Designing a nanobody against a DUF2188 protein

The target is a DUF2188 domain-containing protein from Streptomycetaceae, possibly just one domain of it: MTQFETVAPTEAHPTRDEYVVERDLGDGRWVVDSISPAPIPEQAATDAASFIGAWPDHDAAYRIVRRTITSTVIAVHPNPKENQA

The starting nanobody is: QVQLVESGGGLVQAGGSLRLSCAVSGRLSSNYLVGWFRQAPGKEREFVAGIIVRGGKTYVADSAKGRFTISRDNAKNSVYLQMDSLKPEDTALYYCAAQELPEGSSRPALFLFQYWGQGTQVTVSS

Folding the sequences together gives this model.
Amino acid sequence: MTQFETVAPTEAHPTRDEYVVERDLGDGRWVVDSISPAPIPEQAATDAASFIGAWPDHDAAYRIVRRTITSTVIAVHPNPKENQA
Amino acid sequence: QVQLVESGGGLVQAGGSLRLSCAVSGRLSSNYLVGWFRQAPGKEREFVAGIIVRGGKTYVADSAKGRFTISRDNAKNSVYLQMDSLKPEDTALYYCAAQELPEGSSRPALFLFQYWGQGTQVTVSS
Repeated sequence: MTQFETVAPTEAHPTRDEYVVERDLGDGRWVVDSISPAPIPEQAATDAASFIGAWPDHDAAYRIVRRTITSTVIAVHPNPKENQA
Repeated sequence: QVQLVESGGGLVQAGGSLRLSCAVSGRLSSNYLVGWFRQAPGKEREFVAGIIVRGGKTYVADSAKGRFTISRDNAKNSVYLQMDSLKPEDTALYYCAAQELPEGSSRPALFLFQYWGQGTQVTVSS
């Protein structure tokens, strides 16, 4: 018999967005750019998009990706020591 | 610690010229990029021009090519934006920004300007 309660799905953490700059490896695979921090704030992503347009001799394709992260509680396992009587 | 101070903004007639200055103080490595961004009311901030101080490589947005020239004076730790043939659509608050580059890198990190000035207003009347 489990000592857990089954819970309805709930948001464990607020939904949030992260942004990354990705670079094409030349074969259609996209990876996080190696000298760029990851993740970056939304304003930095906007700044980056504007800056990339001014860089005409870049030697790779770049894109900016927004990642939406959701977090859901799917089970709770209470500390068994708190329930000892 | 690192400070960027813009100057040189003002009111100018269309077709006129202004030179913006960005004085850099504090502790930066010898390899950094200084850029100018601008933001008009109700619009997103956009990159205008930048220069990597080591080697002097420049970047200029399409909207400014042929009209704006970016340069540096390493002795004064200053970067200049010469703006010629100004148009009313150039009206904006102009910010100086900087990012440190990895040692040995000749390419910008693309996206995170670490230090920002307070801005200088440029107003171009028709």

Residues are numbered sequentially along each chain, without an antibody numbering scheme. The structures and effects described here are a model's predictions, plausible but never measured.

The site includes a target helix carrying D47, F51 and A54, a following loop with W55 and D57, and a mostly hydrophobic patch around V21, I40 and Y62. The binder's framework lies along the helix, where its R45 forms a salt bridge with target D47 and its F47 rests against target S50, F51 and A54. In CDR2, binder K57 pairs with target D57, while CDR3 covers target F51, W55 and the patch. Each design edits the incumbent, the best design so far, beginning with this one.

If L33I+F111G were the only difference from the incumbent, would binding remain the same? Yes, it is predicted to stay about level. In CDR1, I33 touches target F51 as the leucine did. In CDR3, glycine gives up the ring's contacts with target V21, S36, P37 and I40 and only grazes the helix, while a backbone hydrogen bond appears between binder L110 and target S36. That bond may offset the loss, or the ring may have contributed little. Neither edit is kept.

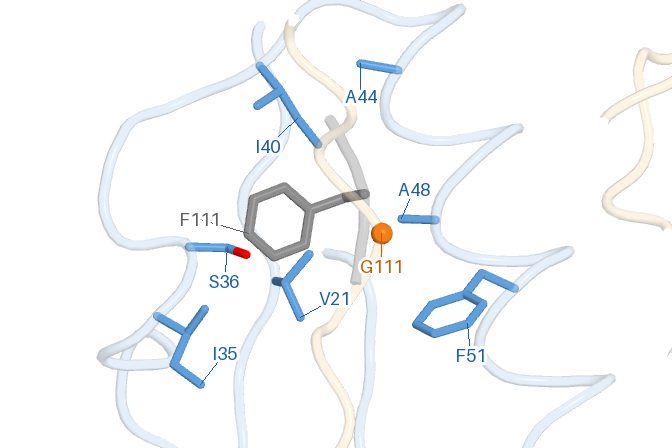
F111G is shown near target V21, S36, I40 and A48, with the old side chain gray, the new one orange and the target's residues blue. These views use one predicted model apiece and draw its polar contacts as dashes; some don't hold up in repeat predictions, and the text doesn't count them.

What is the expected affinity change for F111I? An increase. Isoleucine keeps the contacts with target V21 and A48, trading S36, P37 and I40 for I52 and Y62. Its binder neighbors adjust: L110 moves from target Y62 to I35, and L112 picks up target I40. A compact, branched side chain seems to fit this hydrophobic patch better than a flat ring. F111I joins the incumbent.

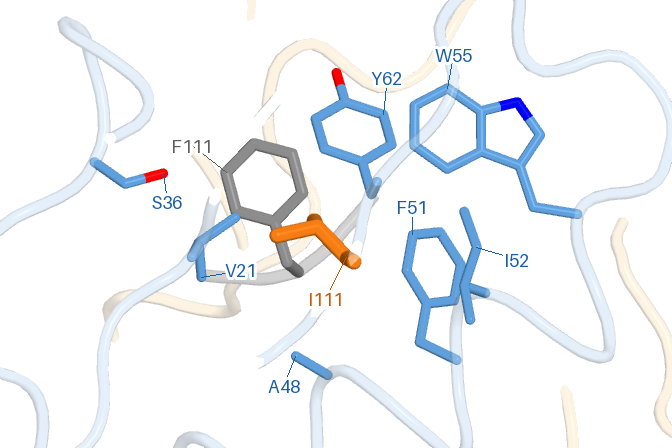
F111I is shown near target V21, A48, I52 and Y62, with the old binder laid onto the new pose.

How about F113L, a good idea or a bad one for binding? A bad idea: predicted binding drops sharply. Binder F113, in CDR3, lies against target F51, and with leucine there the model cannot place the nanobody reliably. Both side chains are hydrophobic, so shape or reach probably matters too. F113 stays.

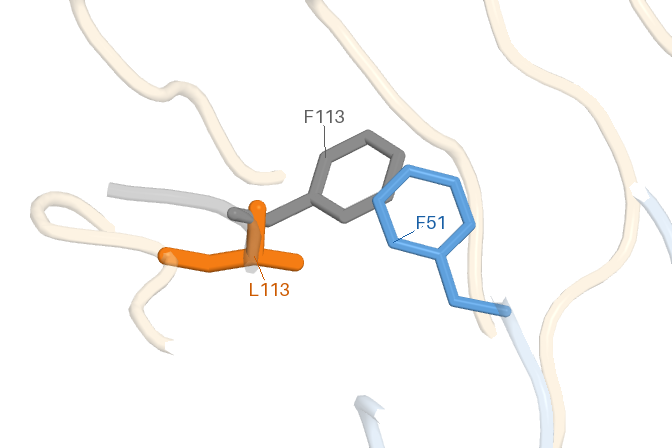
F113L is shown beside target F51.

Suppose someone says that A109L+F113Y would impair recognition of the target. Is that true? It is, and the predicted loss is large. Binder A109, in CDR3, only brushes target I35, and F113 meets target F51. The edits add bulk at the first position and a hydroxyl at the second, and no dependable complex emerges. Either could be responsible, and both are dropped.

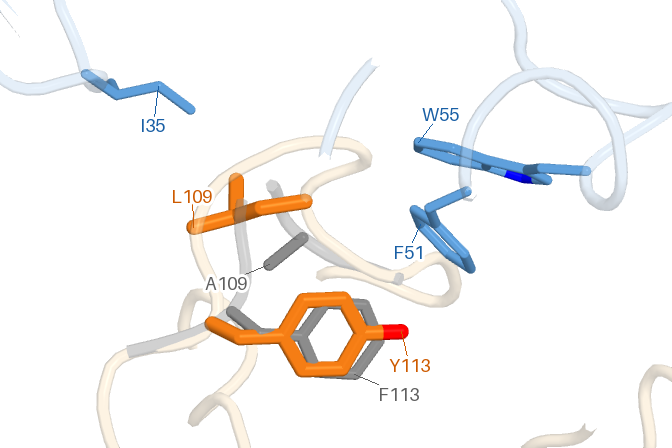
A109L+F113Y is shown near target I35, F51 and W55, with the variant laid onto the earlier design's pose.

Would binding be unchanged with L112N alone? No, it is expected to decrease. Leucine at this CDR3 position leans on target I40, whereas the polar asparagine finds no lasting partner. Binder L110 also loses target I35, and I111 loses target Y62. Binder R107 gains a salt bridge to target D33 and a contact with I35, but comes close to the like-charged target R23. L112 appears to help seat the loop on the patch, and it stays.

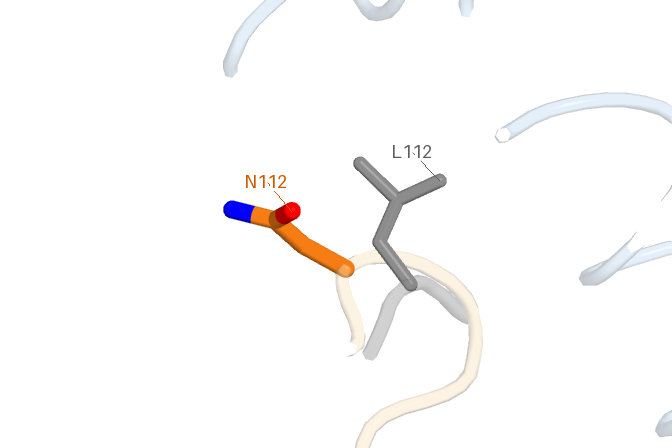
L112N is shown with the old binder laid onto the new pose and no target residue near enough to draw.

What should Y59H+A109K do to affinity? The model predicts a rise. In CDR2, histidine keeps the tyrosine's contact with target W55 and adds P56. Where alanine hardly reached the target, K109 lies against target D59 and makes a backbone hydrogen bond with target Y62. Binder P108 also gains target H58. Lysine plausibly suits an acidic neighbor, although no salt bridge is seen, and the credit cannot be divided between the edits. Both enter the incumbent.

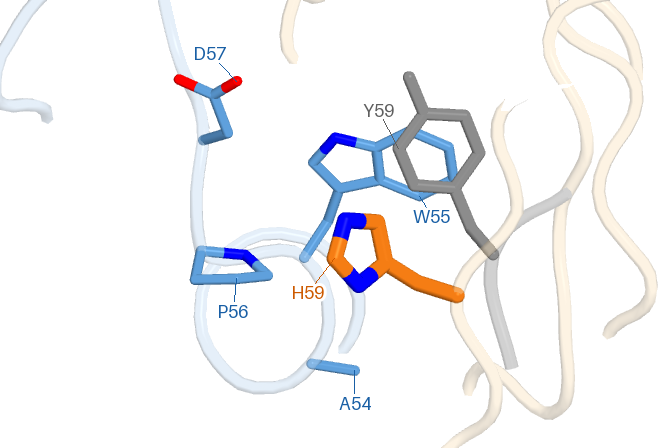
Y59H is shown beside target A54, W55, P56 and D57.

Is F113M a good or a bad idea? Neither, really, as predicted binding holds steady. Methionine preserves the contact with target F51. Elsewhere, binder I111 gains target I64 while K109 loses target D59. A long, flexible side chain can perhaps follow the space the ring fills in a way leucine cannot. The incumbent keeps F113.

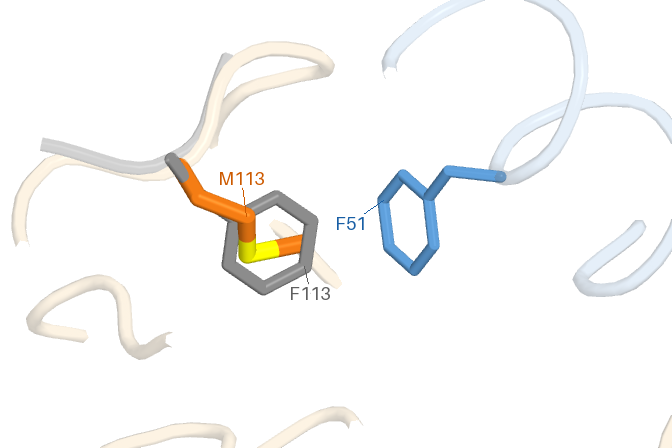
F113M is shown next to target F51.

Is it true that T58I would impair recognition? No, computed recognition stays about the same. This CDR2 position has only a glancing contact with target W55, whether it holds threonine or isoleucine, so the added hydrophobicity probably has little to work on. Binder R107 slips off target H58 and K109 off target D59, at no clear cost. The edit is not adopted.

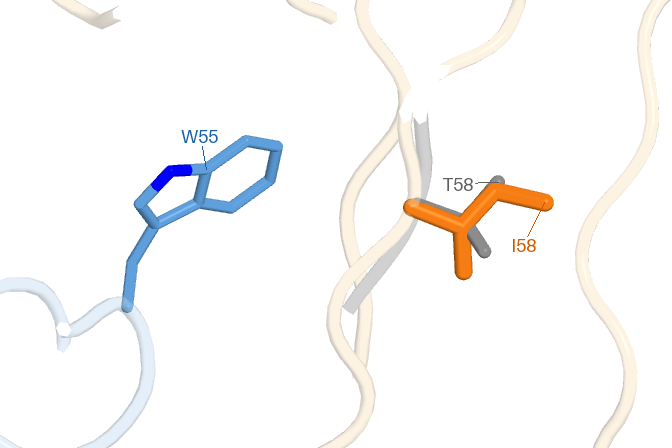
T58I is shown near target W55.

With G50D+K109I as the only difference, would binding hold? No, it is predicted to fall steeply. Binder G50, in CDR2, sits just within reach of target W55, so aspartate may force a charge into a tight, nonpolar space. Isoleucine meanwhile replaces the lysine that meets target D59 and Y62. The model finds no convincing placement, leaving the cause open, and both edits are discarded.

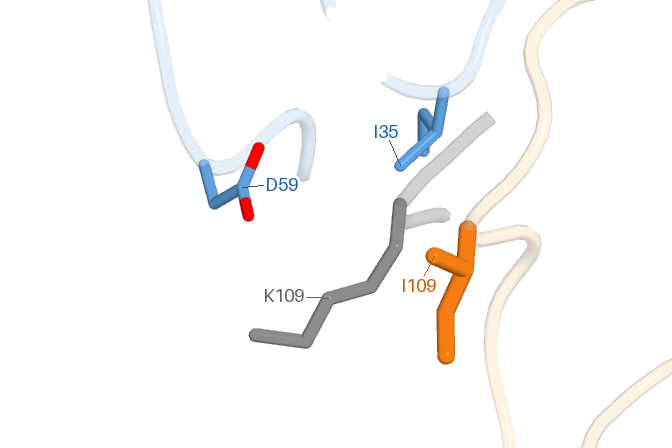
K109I is shown near target I35 and D59.

What affinity change is expected from F113V? A large decrease. As with leucine, the model no longer settles on a binding arrangement. Valine is probably too short to take over the ring's contact with target F51, which fits the idea that this position needs the reach of phenylalanine or methionine. F113 remains.

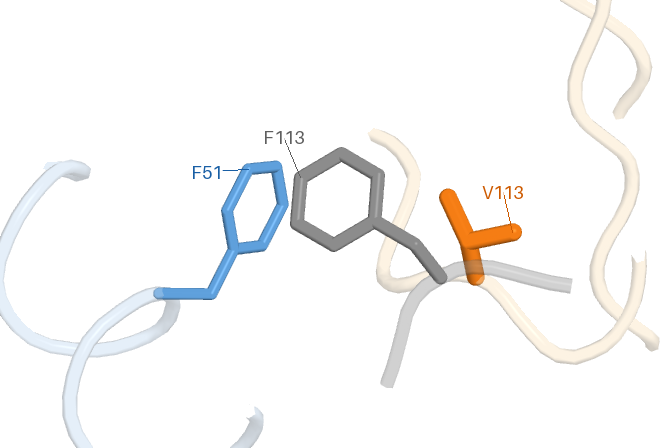
F113V is shown alongside target F51.

And L33S, good or bad for binding? Bad, since predicted affinity declines. In the incumbent, binder L33 touches both target F51 and W55, and the small, polar serine holds neither. A new hydrogen bond from binder H59 to the backbone of target A54 apparently fails to make up for uncovering those rings. L33 is retained.

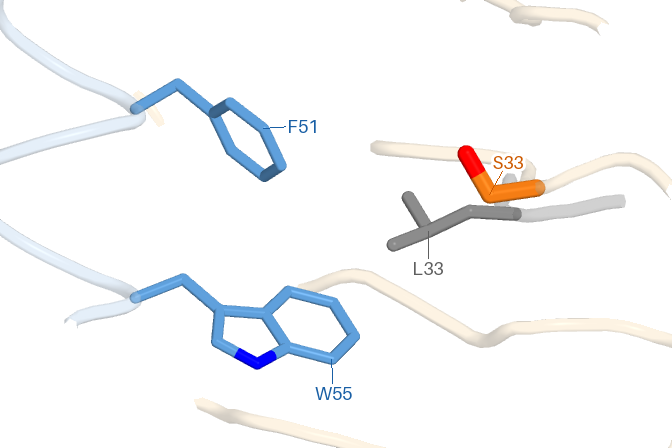
L33S is shown near target F51 and W55.

Here is a claim: G50W+I51L would impair recognition. Is it true? Yes, and severely, according to the model. Both CDR2 positions originally just skim target W55. The new W50 reaches target F51, while L51 has no consistent contact. Binder L33 loses both target rings and binder F47 loses W55, though R107 gains a hydrogen bond to the backbone of target D57. The tryptophan may be crowding out its neighbors, but it is not tested alone. The pair is set aside.

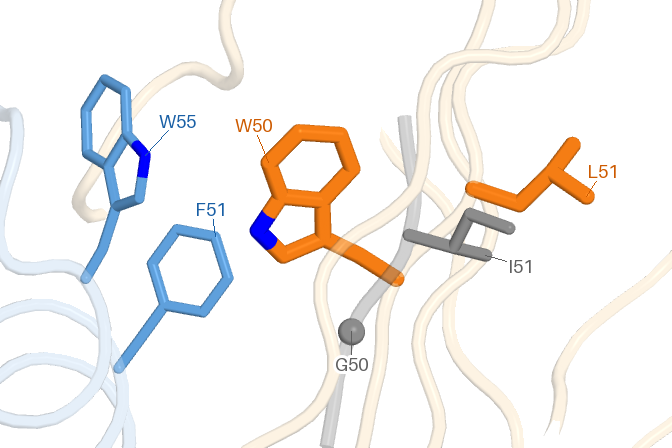
G50W+I51L is shown with target F51 and W55.

If H59Y+K109F were the only change, would binding stay the same? No, a large drop is predicted. The restored tyrosine touches target F51 and W55 but not P56, and F109 turns to target I35, giving up the lysine's links to D59 and Y62. The whole nanobody shifts. Binder L33, F47 and I52 all lose target W55, which new contacts from R107 and L110 do not seem to repay. Since tyrosine served in earlier designs, F109 is the likelier cause, though this is unproven. H59 and K109 stay.

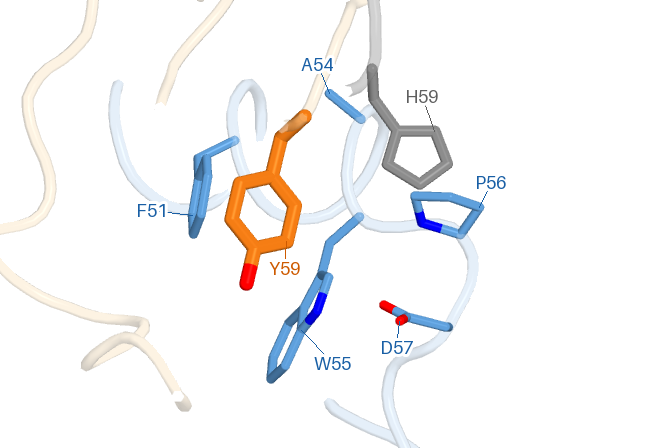
H59Y is shown among target F51, A54, W55, P56 and D57.

What is the expected effect of P108S on affinity? None to speak of. In CDR3, proline nestles against target F51, W55 and H58, and its backbone hydrogen bonds to that of target D59. Serine keeps F51 and that bond, and adds another backbone bond, to target D57. Binder H59 gains a hydrogen bond to target A54, while R107 loses target H58. Hydrogen bonding seems to balance the lost packing, and P108 remains.

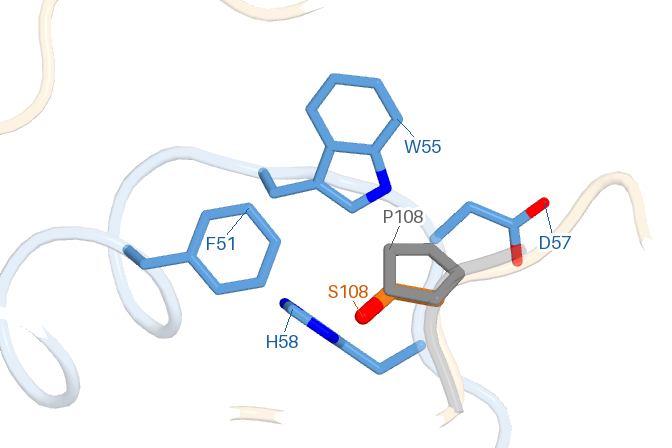
P108S is shown near target F51, W55, D57 and H58.

Does L110R help or hurt binding? It helps, with predicted affinity going up. Arginine touches target I35 as leucine did, presumably through the hydrocarbon part of its side chain, and forms no salt bridge. The gains lie next door in CDR3: I111 reaches target I64, and L112 adds target V21 and S36, although binder F47 loses target W55. The loop may be settling more fully onto the patch. L110R is carried forward.

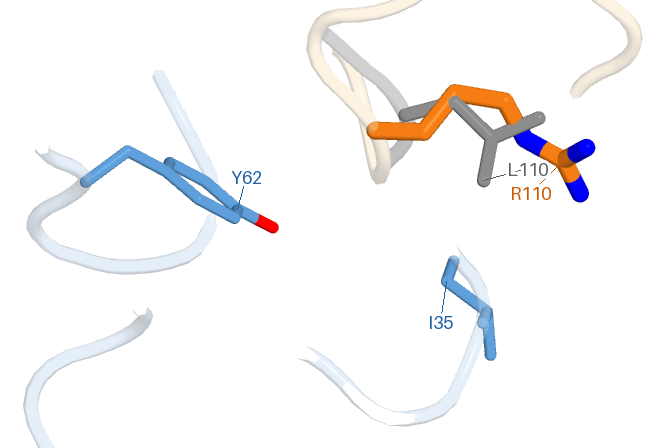
L110R is shown beside target I35 and Y62.

Would it be true to say that L33W impairs recognition? Yes, predicted recognition suffers badly. Tryptophan still touches target F51 and W55, but binder P108 loses target H58, and I111 loses target I64 while gaining F51. Binder H59 adds a hydrogen bond to target A54. The large ring may nudge CDR3 out of place, though these modest changes do not fully explain the drop. L33 stays.

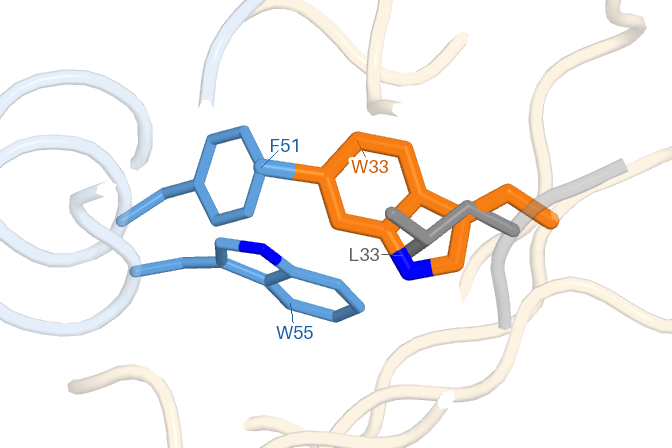
L33W is shown against target F51 and W55.

If P108Q+F113Y alone set a design apart from the incumbent, would binding be the same? No, it is expected to be far weaker. Glutamine replaces the compact proline beside target F51, W55 and H58, tyrosine adds a hydroxyl to the ring facing F51, and no trustworthy complex results. Both designs containing F113Y fare badly, which casts suspicion on it, but each carries another edit. Neither edit is kept.

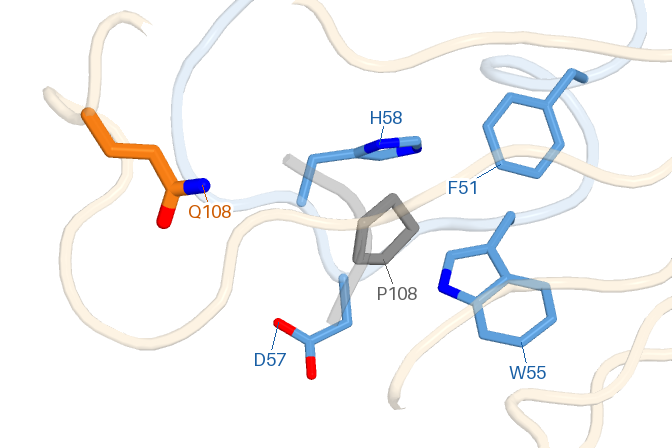
P108Q is shown near target F51, W55, D57 and H58, with the variant laid onto the earlier design's pose.

The best design overall carries Y59H+A109K+L110R+F111I. It is predicted to bind far better than the start, with a confidently modelled interface: QVQLVESGGGLVQAGGSLRLSCAVSGRLSSNYLVGWFRQAPGKEREFVAGIIVRGGKTHVADSAKGRFTISRDNAKNSVYLQMDSLKPEDTALYYCAAQELPEGSSRPKRILFQYWGQGTQVTVSS

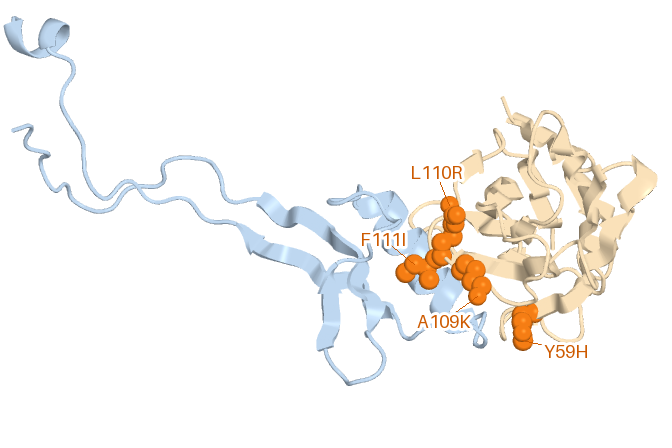
The whole final complex is shown with the target pale blue, the binder pale orange and the side chains that differ from the start as orange spheres.

So what does this target want from a binder? The predictions favor closely fitted hydrophobic cover for target F51 and W55. That means a medium aliphatic side chain at binder position 33, phenylalanine or methionine at 113, and proline or serine at 108. On the patch around target V21, I40 and Y62, they favor isoleucine at binder 111 and leucine at 112, with arginine at 110 beside target I35. Along the target loop from W55 to D59, they favor binder H59 and K109 as a pair. The framework contacts with the helix and the salt bridges from binder R45 and K57 are present at both start and finish, but are never tested by an edit.

The predictions argue against serine or tryptophan at binder 33, leucine or valine at 113, and asparagine at 112. On the weaker evidence of paired edits, they also discourage replacing binder G50 with a charged or bulky residue, putting a large hydrophobic side chain at 109, and using tyrosine at 113.